# Minibinder design against a SnoaL-like domain

The surface this binder covers is a stretch of β-sheet on a SnoaL-like domain-containing protein from Actinomycetes. Aliphatic and aromatic side chains form its middle, with polar and charged residues around the rim. All structures and binding effects described here are inferred by computation, and none has been observed experimentally.

Target sequence: MNRTDLAQKYIEIWNERDAGRRRSAIDAVLTEDSVYSDPDWEAVEGRDDIDTMIGRAREKFGDLAFSLGEVINERHDLMLFTWRLGRPGEPPVATGYDVVRFEKGSIRRIDGFFV

Starting binder, 77 residues: MSEEVKEEAIREFKEQMEKILDYYRSKGASEEKIELIKRLERVFYGILQIFIDNDEEDSLDQLINLFGKQAKKFVDS

Backbone model:
Amino acid sequence: MNRTDLAQKYIEIWNERDAGRRRSAIDAVLTEDSVYSDPDWEAVEGRDDIDTMIGRAREKFGDLAFSLGEVINERHDLMLFTWRLGRPGEPPVATGYDVVRFEKGSIRRIDGFFV
Amino acid sequence: MSEEVKEEAIREFKEQMEKILDYYRSKGASEEKIELIKRLERVFYGILQIFIDNDEEDSLDQLINLFGKQAKKFVDS
């Protein structure tokens, strides 16, 4: 699976409403010791805690969906890409950037930034 | 990579961001658009720190170019 496909699958985790399917996707995309950070969540460590964090965040999103924007930069193990949060056919309610670090075909670290 | 090289990358980034912001002020960009550019600057500063922390400070020029392209889109939208 190429790295853009991995980033797409990572974004889809945030859209998955079924807890079982979401956890399976987390296991397939993230390393066991992965770390997630953004302005609202400081250093959420491991698949269990990341799964819990996403589940709680989804309670706020309702019918909003994340979509992968553009892969802007990829250097060695780092990738910078954009994302949007919104409803189809409407302006996004949020946009941002993620820097991800890959490890052995999985994502080891995600740092999110909101614009 | 020496700490001196990393500190210089940060200094150059800040200088270039100020030049870009001054450019849009001189072109009469609205206060709303100036604030959006400042938010984008904070985002890209955070991104630069990650690249520096991973010994990728050579990405500086690319990040500045990406910032400039995104700032232009905010002003032109």

At the start, binder helix 2 lies across target L78, L80, Y97, V99 and F113. The following loop meets target R75 and H76, and helix 3 reaches target I72, N73, Y97 and V115. Each round edits the parent, meaning the best design so far, and is judged against it. Edits always refer to binder residues.

## The sheet face and its polar rim

Round 1 pairs I50R with D58E, and predicted binding is weaker. On helix 2, binder I50 rests against target V99, D111 and F113. Arginine forms a salt bridge with target D111, but leaves the F113 ring and approaches the positive charge of target R109, costs that may outweigh the new ion pair. Binder loop residue 58 only grazes target R75 in either form.

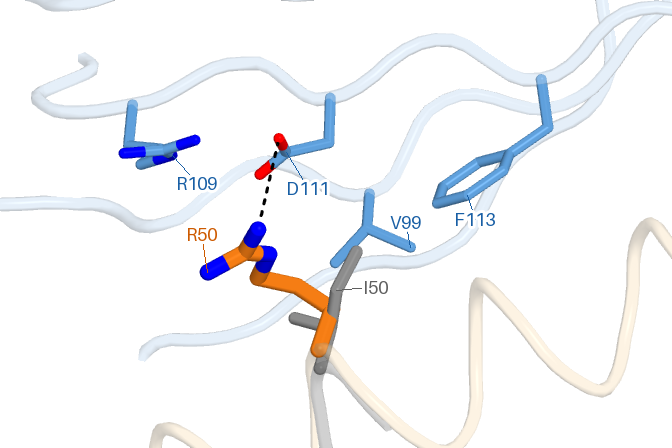
The I50R edit, with the old side chain in gray, the new one in orange, and target V99, R109, D111 and F113 in blue. Throughout, dashed lines are the polar contacts of just the one model drawn; some don't hold up in repeat predictions, and the text doesn't count them.

In round 2, F44V leaves predicted binding about the same, and the parent stays. The smaller helix 2 side chain no longer reaches target Y97. Binder L66 picks up that tyrosine while binder R39 and V43 engage target V115, which may compensate.

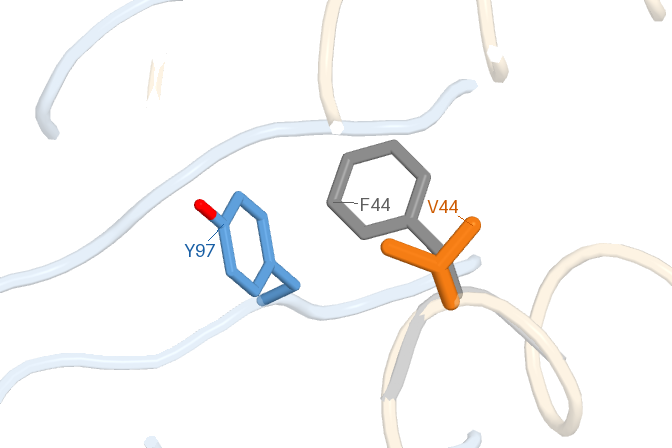
The F44V edit beside target Y97.

Round 3 puts Q62F and Q70L into helix 3, and the calculation strongly disfavors them. Binder Q62 hydrogen bonds to target N73, and binder Q70 to target Y97. Neither replacement has a polar group to keep these bonds: phenylalanine lies against target I72 and N73, while leucine hardly reaches the tyrosine. Leaving polar target groups without partners is a plausible cost, though neither edit is isolated.

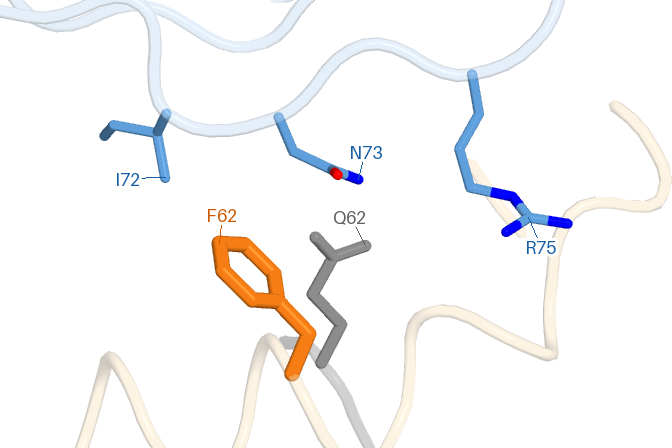
The Q62F edit with target I72, N73 and R75.

## The binder scaffold and the strand contacts

With E18K and E31D, round 4 outperforms the parent in silico, and both edits are carried forward. Neither position, on helices 1 and 2 respectively, makes a lasting contact with the target before or after. Binder L66 gains contact with target Y97, but the contacts do not explain how these edits help.

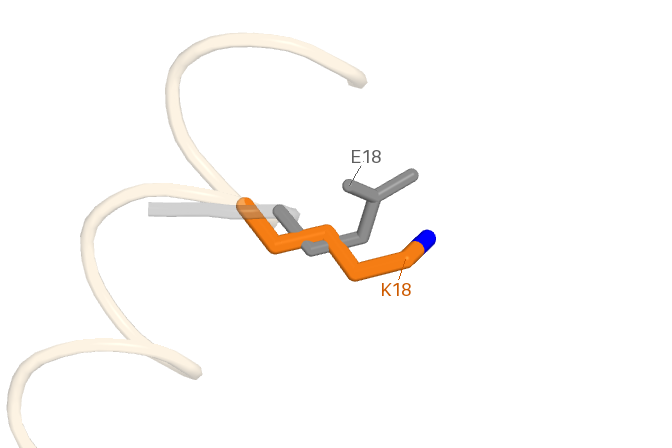
The E18K edit, with no target residue near enough to draw.

Round 5 combines G46Y and Q62R, with a negative predicted effect. Tyrosine on helix 2 leans on target F113, which glycine only brushes. Arginine trades the hydrogen bond to target N73 for one to the backbone of target I72. Meanwhile binder F51 loses target V99 and binder N54 loses target L78, suggesting that the larger side chains shift how helix 2 sits.

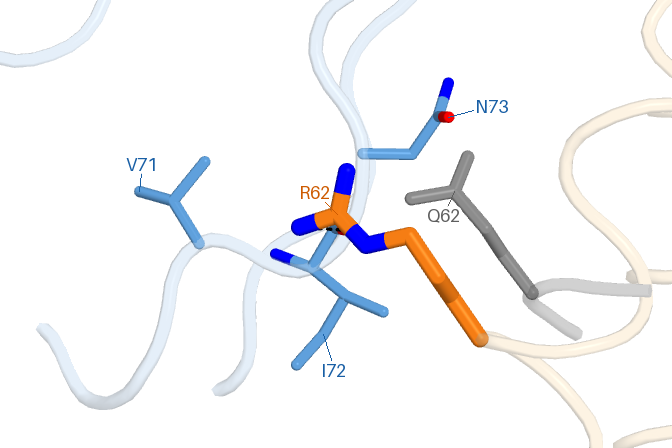
The Q62R edit with target V71, I72 and N73.

V43A and F51Y, in round 6, make little difference to the calculation and are not kept. Alanine retains target F113 but gives up target Y97. Tyrosine preserves the ring contacts of binder F51 with target N73, L78 and V99, and adds a hydrogen bond to the asparagine. Elsewhere, binder E56 loses its salt bridge to target R75, so gains and losses may cancel.

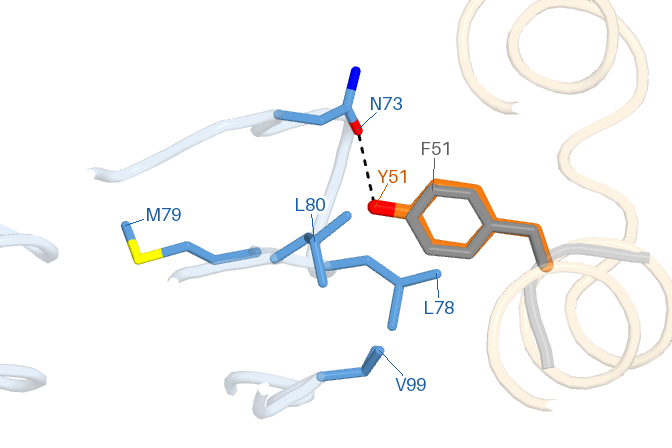
The F51Y edit among target N73, L78, M79, L80 and V99.

Round 7 tries L40V and F51M on helix 2, and predicted binding is much weaker. Valine keeps target V115 and adds target Y97, whereas methionine holds none of the contacts made by the phenylalanine. Together with round 6, this suggests that binder position 51 suits a rigid aromatic ring better than a flexible chain, although L40V could contribute.

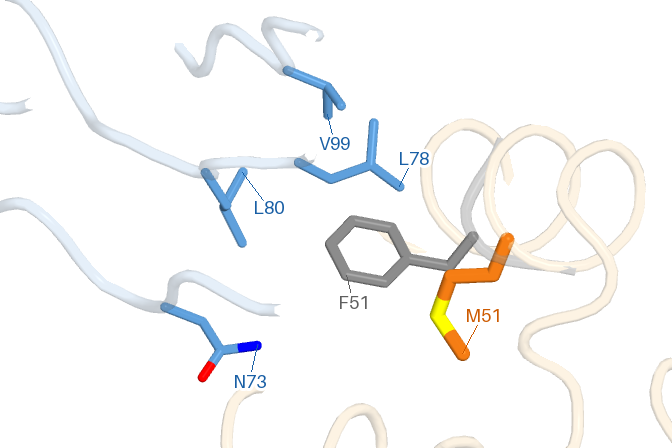
The F51M edit with target N73, L78, L80 and V99.

## The target's C-terminal strand and tail

In round 8, the design with I37V and F74E underperforms in silico. Binder position 37, on helix 2, stays clear of the target. On helix 3, binder F74 rests on target V115, which glutamate scarcely reaches, and binder L66 also loses target Y97. Reduced nonpolar contact could matter in this parent, but so could an indirect effect of I37V.

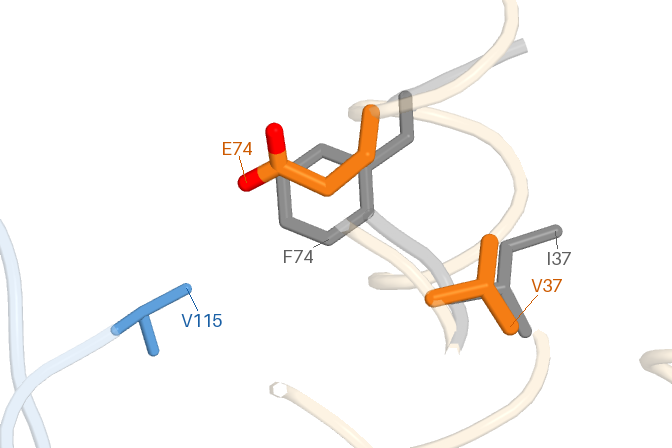
The F74E and I37V edits, with target V115.

Round 9 introduces I50V and F67L; the calculation favors the pair, and this design becomes the parent. Valine keeps all of isoleucine's partners, target V99, D111 and F113, so a smaller branched side chain appears sufficient. Leucine on helix 3 just reaches target L80. Binder S59, L66 and Q70 gain contacts with target R75, N73 and I72 respectively, while binder Q62 loses its hydrogen bond to target N73. The helices may settle more comfortably, but neither edit can be credited alone.

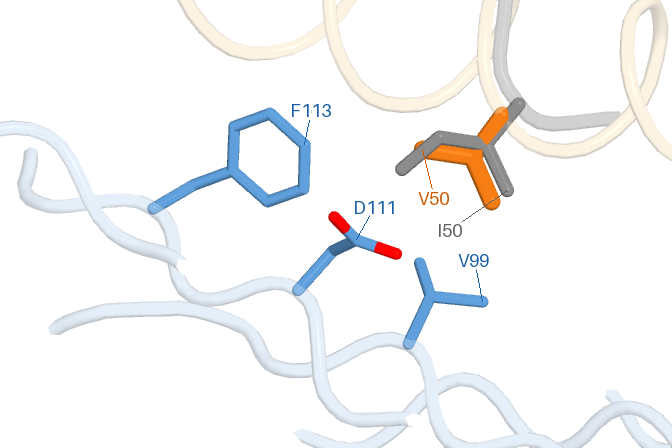
The I50V edit with target V99, D111 and F113.

For D58K and F74G in round 10, the predicted effect is strongly negative. In this parent, binder F74 covers target T95, Y97 and V115, and glycine offers them nothing in its place. Glycine also tends to destabilize helices. In the loop, lysine brings a positive charge up against target R75, so either edit could account for the drop.

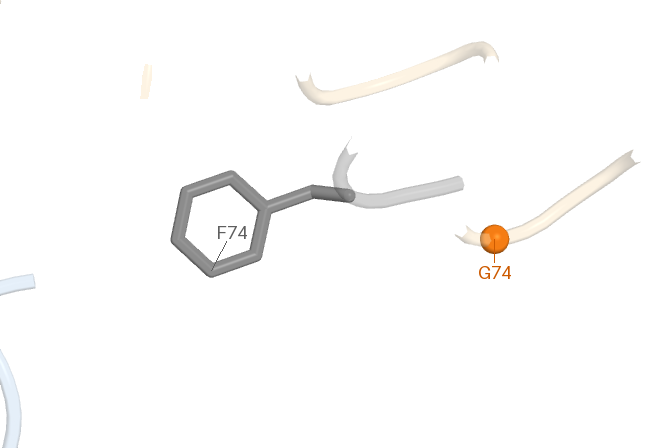
The F74G edit, with the old binder overlaid on the new pose and no target residue near enough to draw.

Round 11 makes V5N and G46E, giving much weaker predicted binding. Binder position 5, on helix 1, remains off the interface. Glutamate presses against target F113, placing a charged side chain by a nonpolar ring. As in round 5, added bulk at binder position 46 accompanies a loss, hinting that glycine lets the helix approach closely. An effect of asparagine on the binder's fold is also possible.

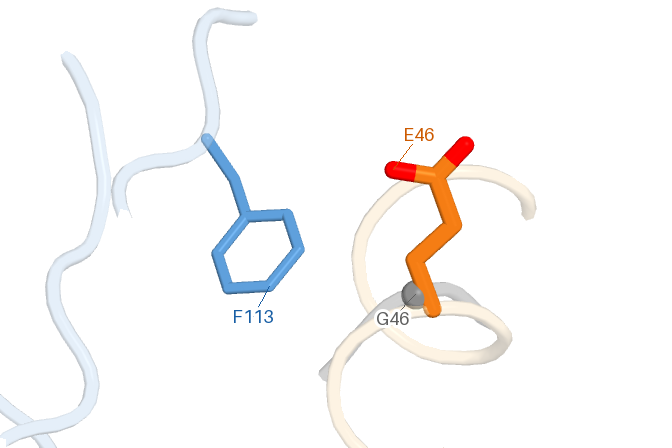
The G46E edit beside target F113.

## Around target Y97

Round 12 applies Q70E and F74E, and predicted binding is essentially unchanged, so the parent stands. Binder E70 keeps glutamine's contacts with target I72 and Y97, including the hydrogen bond to the tyrosine, but sits near the like charge of the target's own E70. Binder E74 gives up the aromatic contacts and only skims target Y97. The ring at binder position 74 thus appears dispensable here.

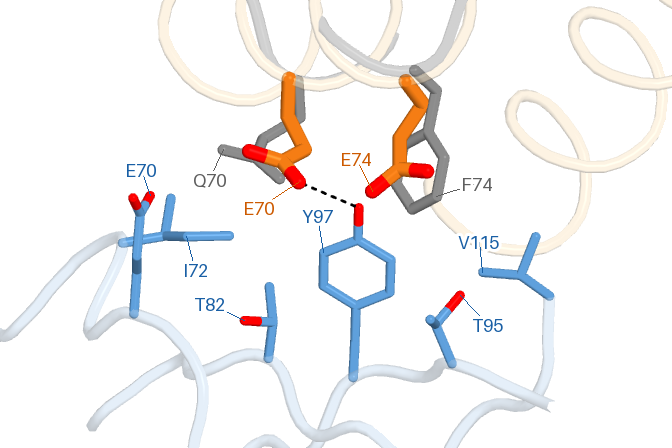
The Q70E and F74E edits with target E70, I72, T82, T95, Y97 and V115.

I47V, alone in round 13, is heavily disfavored by the calculation. Binder I47 sits at the center of the interface, touching target L80, Y97, V99 and F113. Valine is one carbon shorter and loses the tyrosine, and contacts shift along helix 2 and the loop. This parent appears to depend on isoleucine's extra reach.

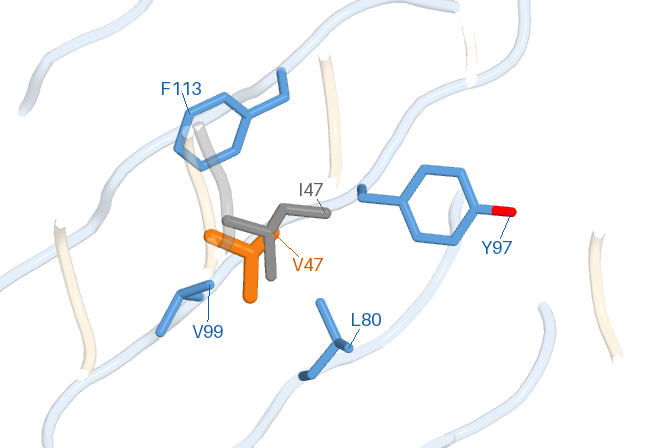
The I47V edit with target L80, Y97, V99 and F113.

Round 14 brings V43Y and D58W, and the design underperforms by a wide margin in silico. In the parent, binder V43 lies against target F113 and binder D58 is at the fringe of target R75. The edited binder cannot be placed reliably, so there are no trustworthy new contacts to interpret. Crowding by either large ring is only a possibility.

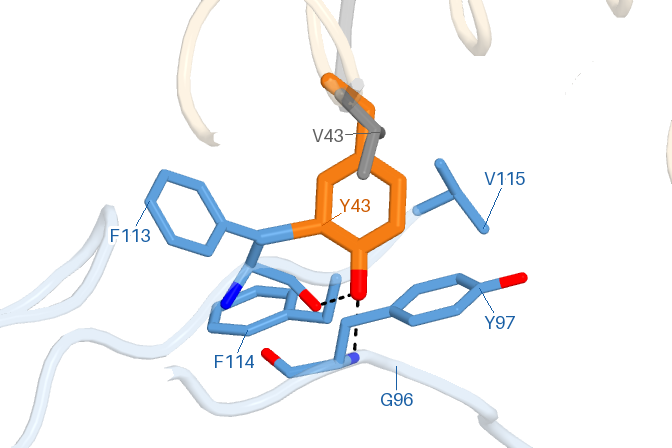
The V43Y edit with target G96, Y97, F113, F114 and V115.

In round 15, F74E by itself gives stronger predicted binding and is carried forward. The ring's contacts with target T95, Y97 and V115 give way to a hydrogen bond with target Y97, whose hydroxyl is a good partner for a carboxylate. That bond is absent in rounds 8 and 12, where F74E comes with other edits, so the benefit seems to depend on surroundings that let it form.

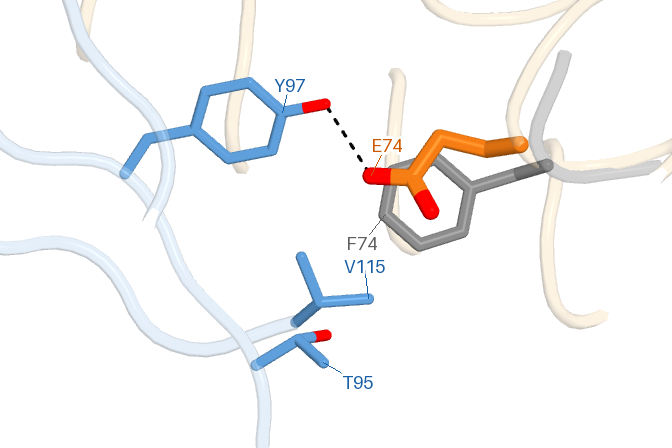
The F74E edit with target T95, Y97 and V115.

Round 16 couples E12L with I47V; the predicted effect is neutral, and the parent is retained. Binder position 12, on helix 1, has no lasting target contact in either form. Valine again loses target Y97, yet without the penalty of round 13. The bond from binder E74 may cushion that loss, or E12L may compensate indirectly; the contacts cannot settle it.

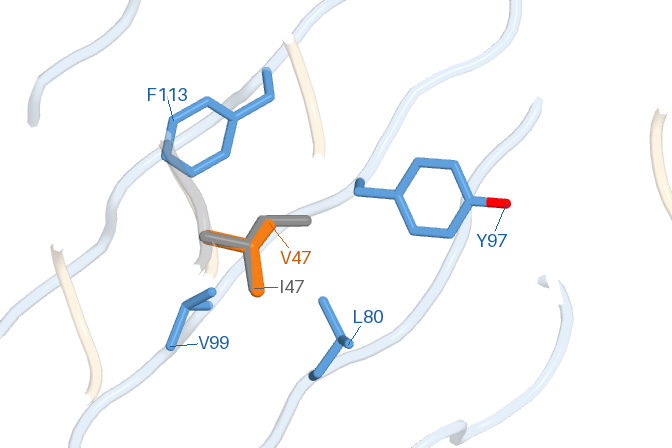
The I47V edit amid target L80, Y97, V99 and F113.

## The interface as a whole

The best design is that of round 15, carrying E18K, E31D, I50V, F67L and F74E. Its predicted binding is much stronger than that of the start, and its interface is modelled with confidence.

Final sequence: MSEEVKEEAIREFKEQMKKILDYYRSKGASDEKIELIKRLERVFYGILQVFIDNDEEDSLDQLINLLGKQAKKEVDS

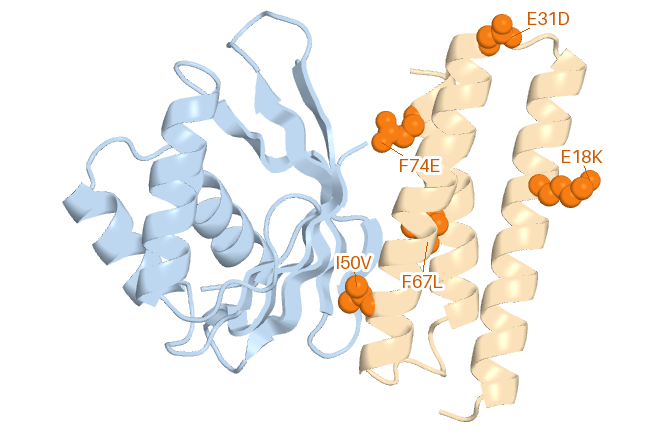
The final complex, with the target in pale blue, the binder in pale orange and side chains that differ from the start as orange spheres.

The predictions favor a closely fitting nonpolar face on helix 2. Isoleucine is the safer choice at binder position 47, spanning target L80, Y97, V99 and F113, since valine is tolerated in only one setting. Binder position 50 suits a small branched side chain, and position 51 an aromatic ring over target L78 and V99. The ring at binder position 44 appears replaceable.

On helix 3, the predictions favor hydrogen bond partners for target Y97: glutamine at binder position 70 and, where it can reach, glutamate at 74. At the rim of the final model, binder K73 pairs with target E70 and binder E56 hydrogen bonds to target H76, though neither binder position is edited.

What to avoid is less certain, because it rests on paired edits. The calculation disfavors designs with bulky side chains at binder positions 43 or 46, positive charge near target R75 or R109, nonpolar replacements for both binder Q62 and Q70, or glycine at binder position 74.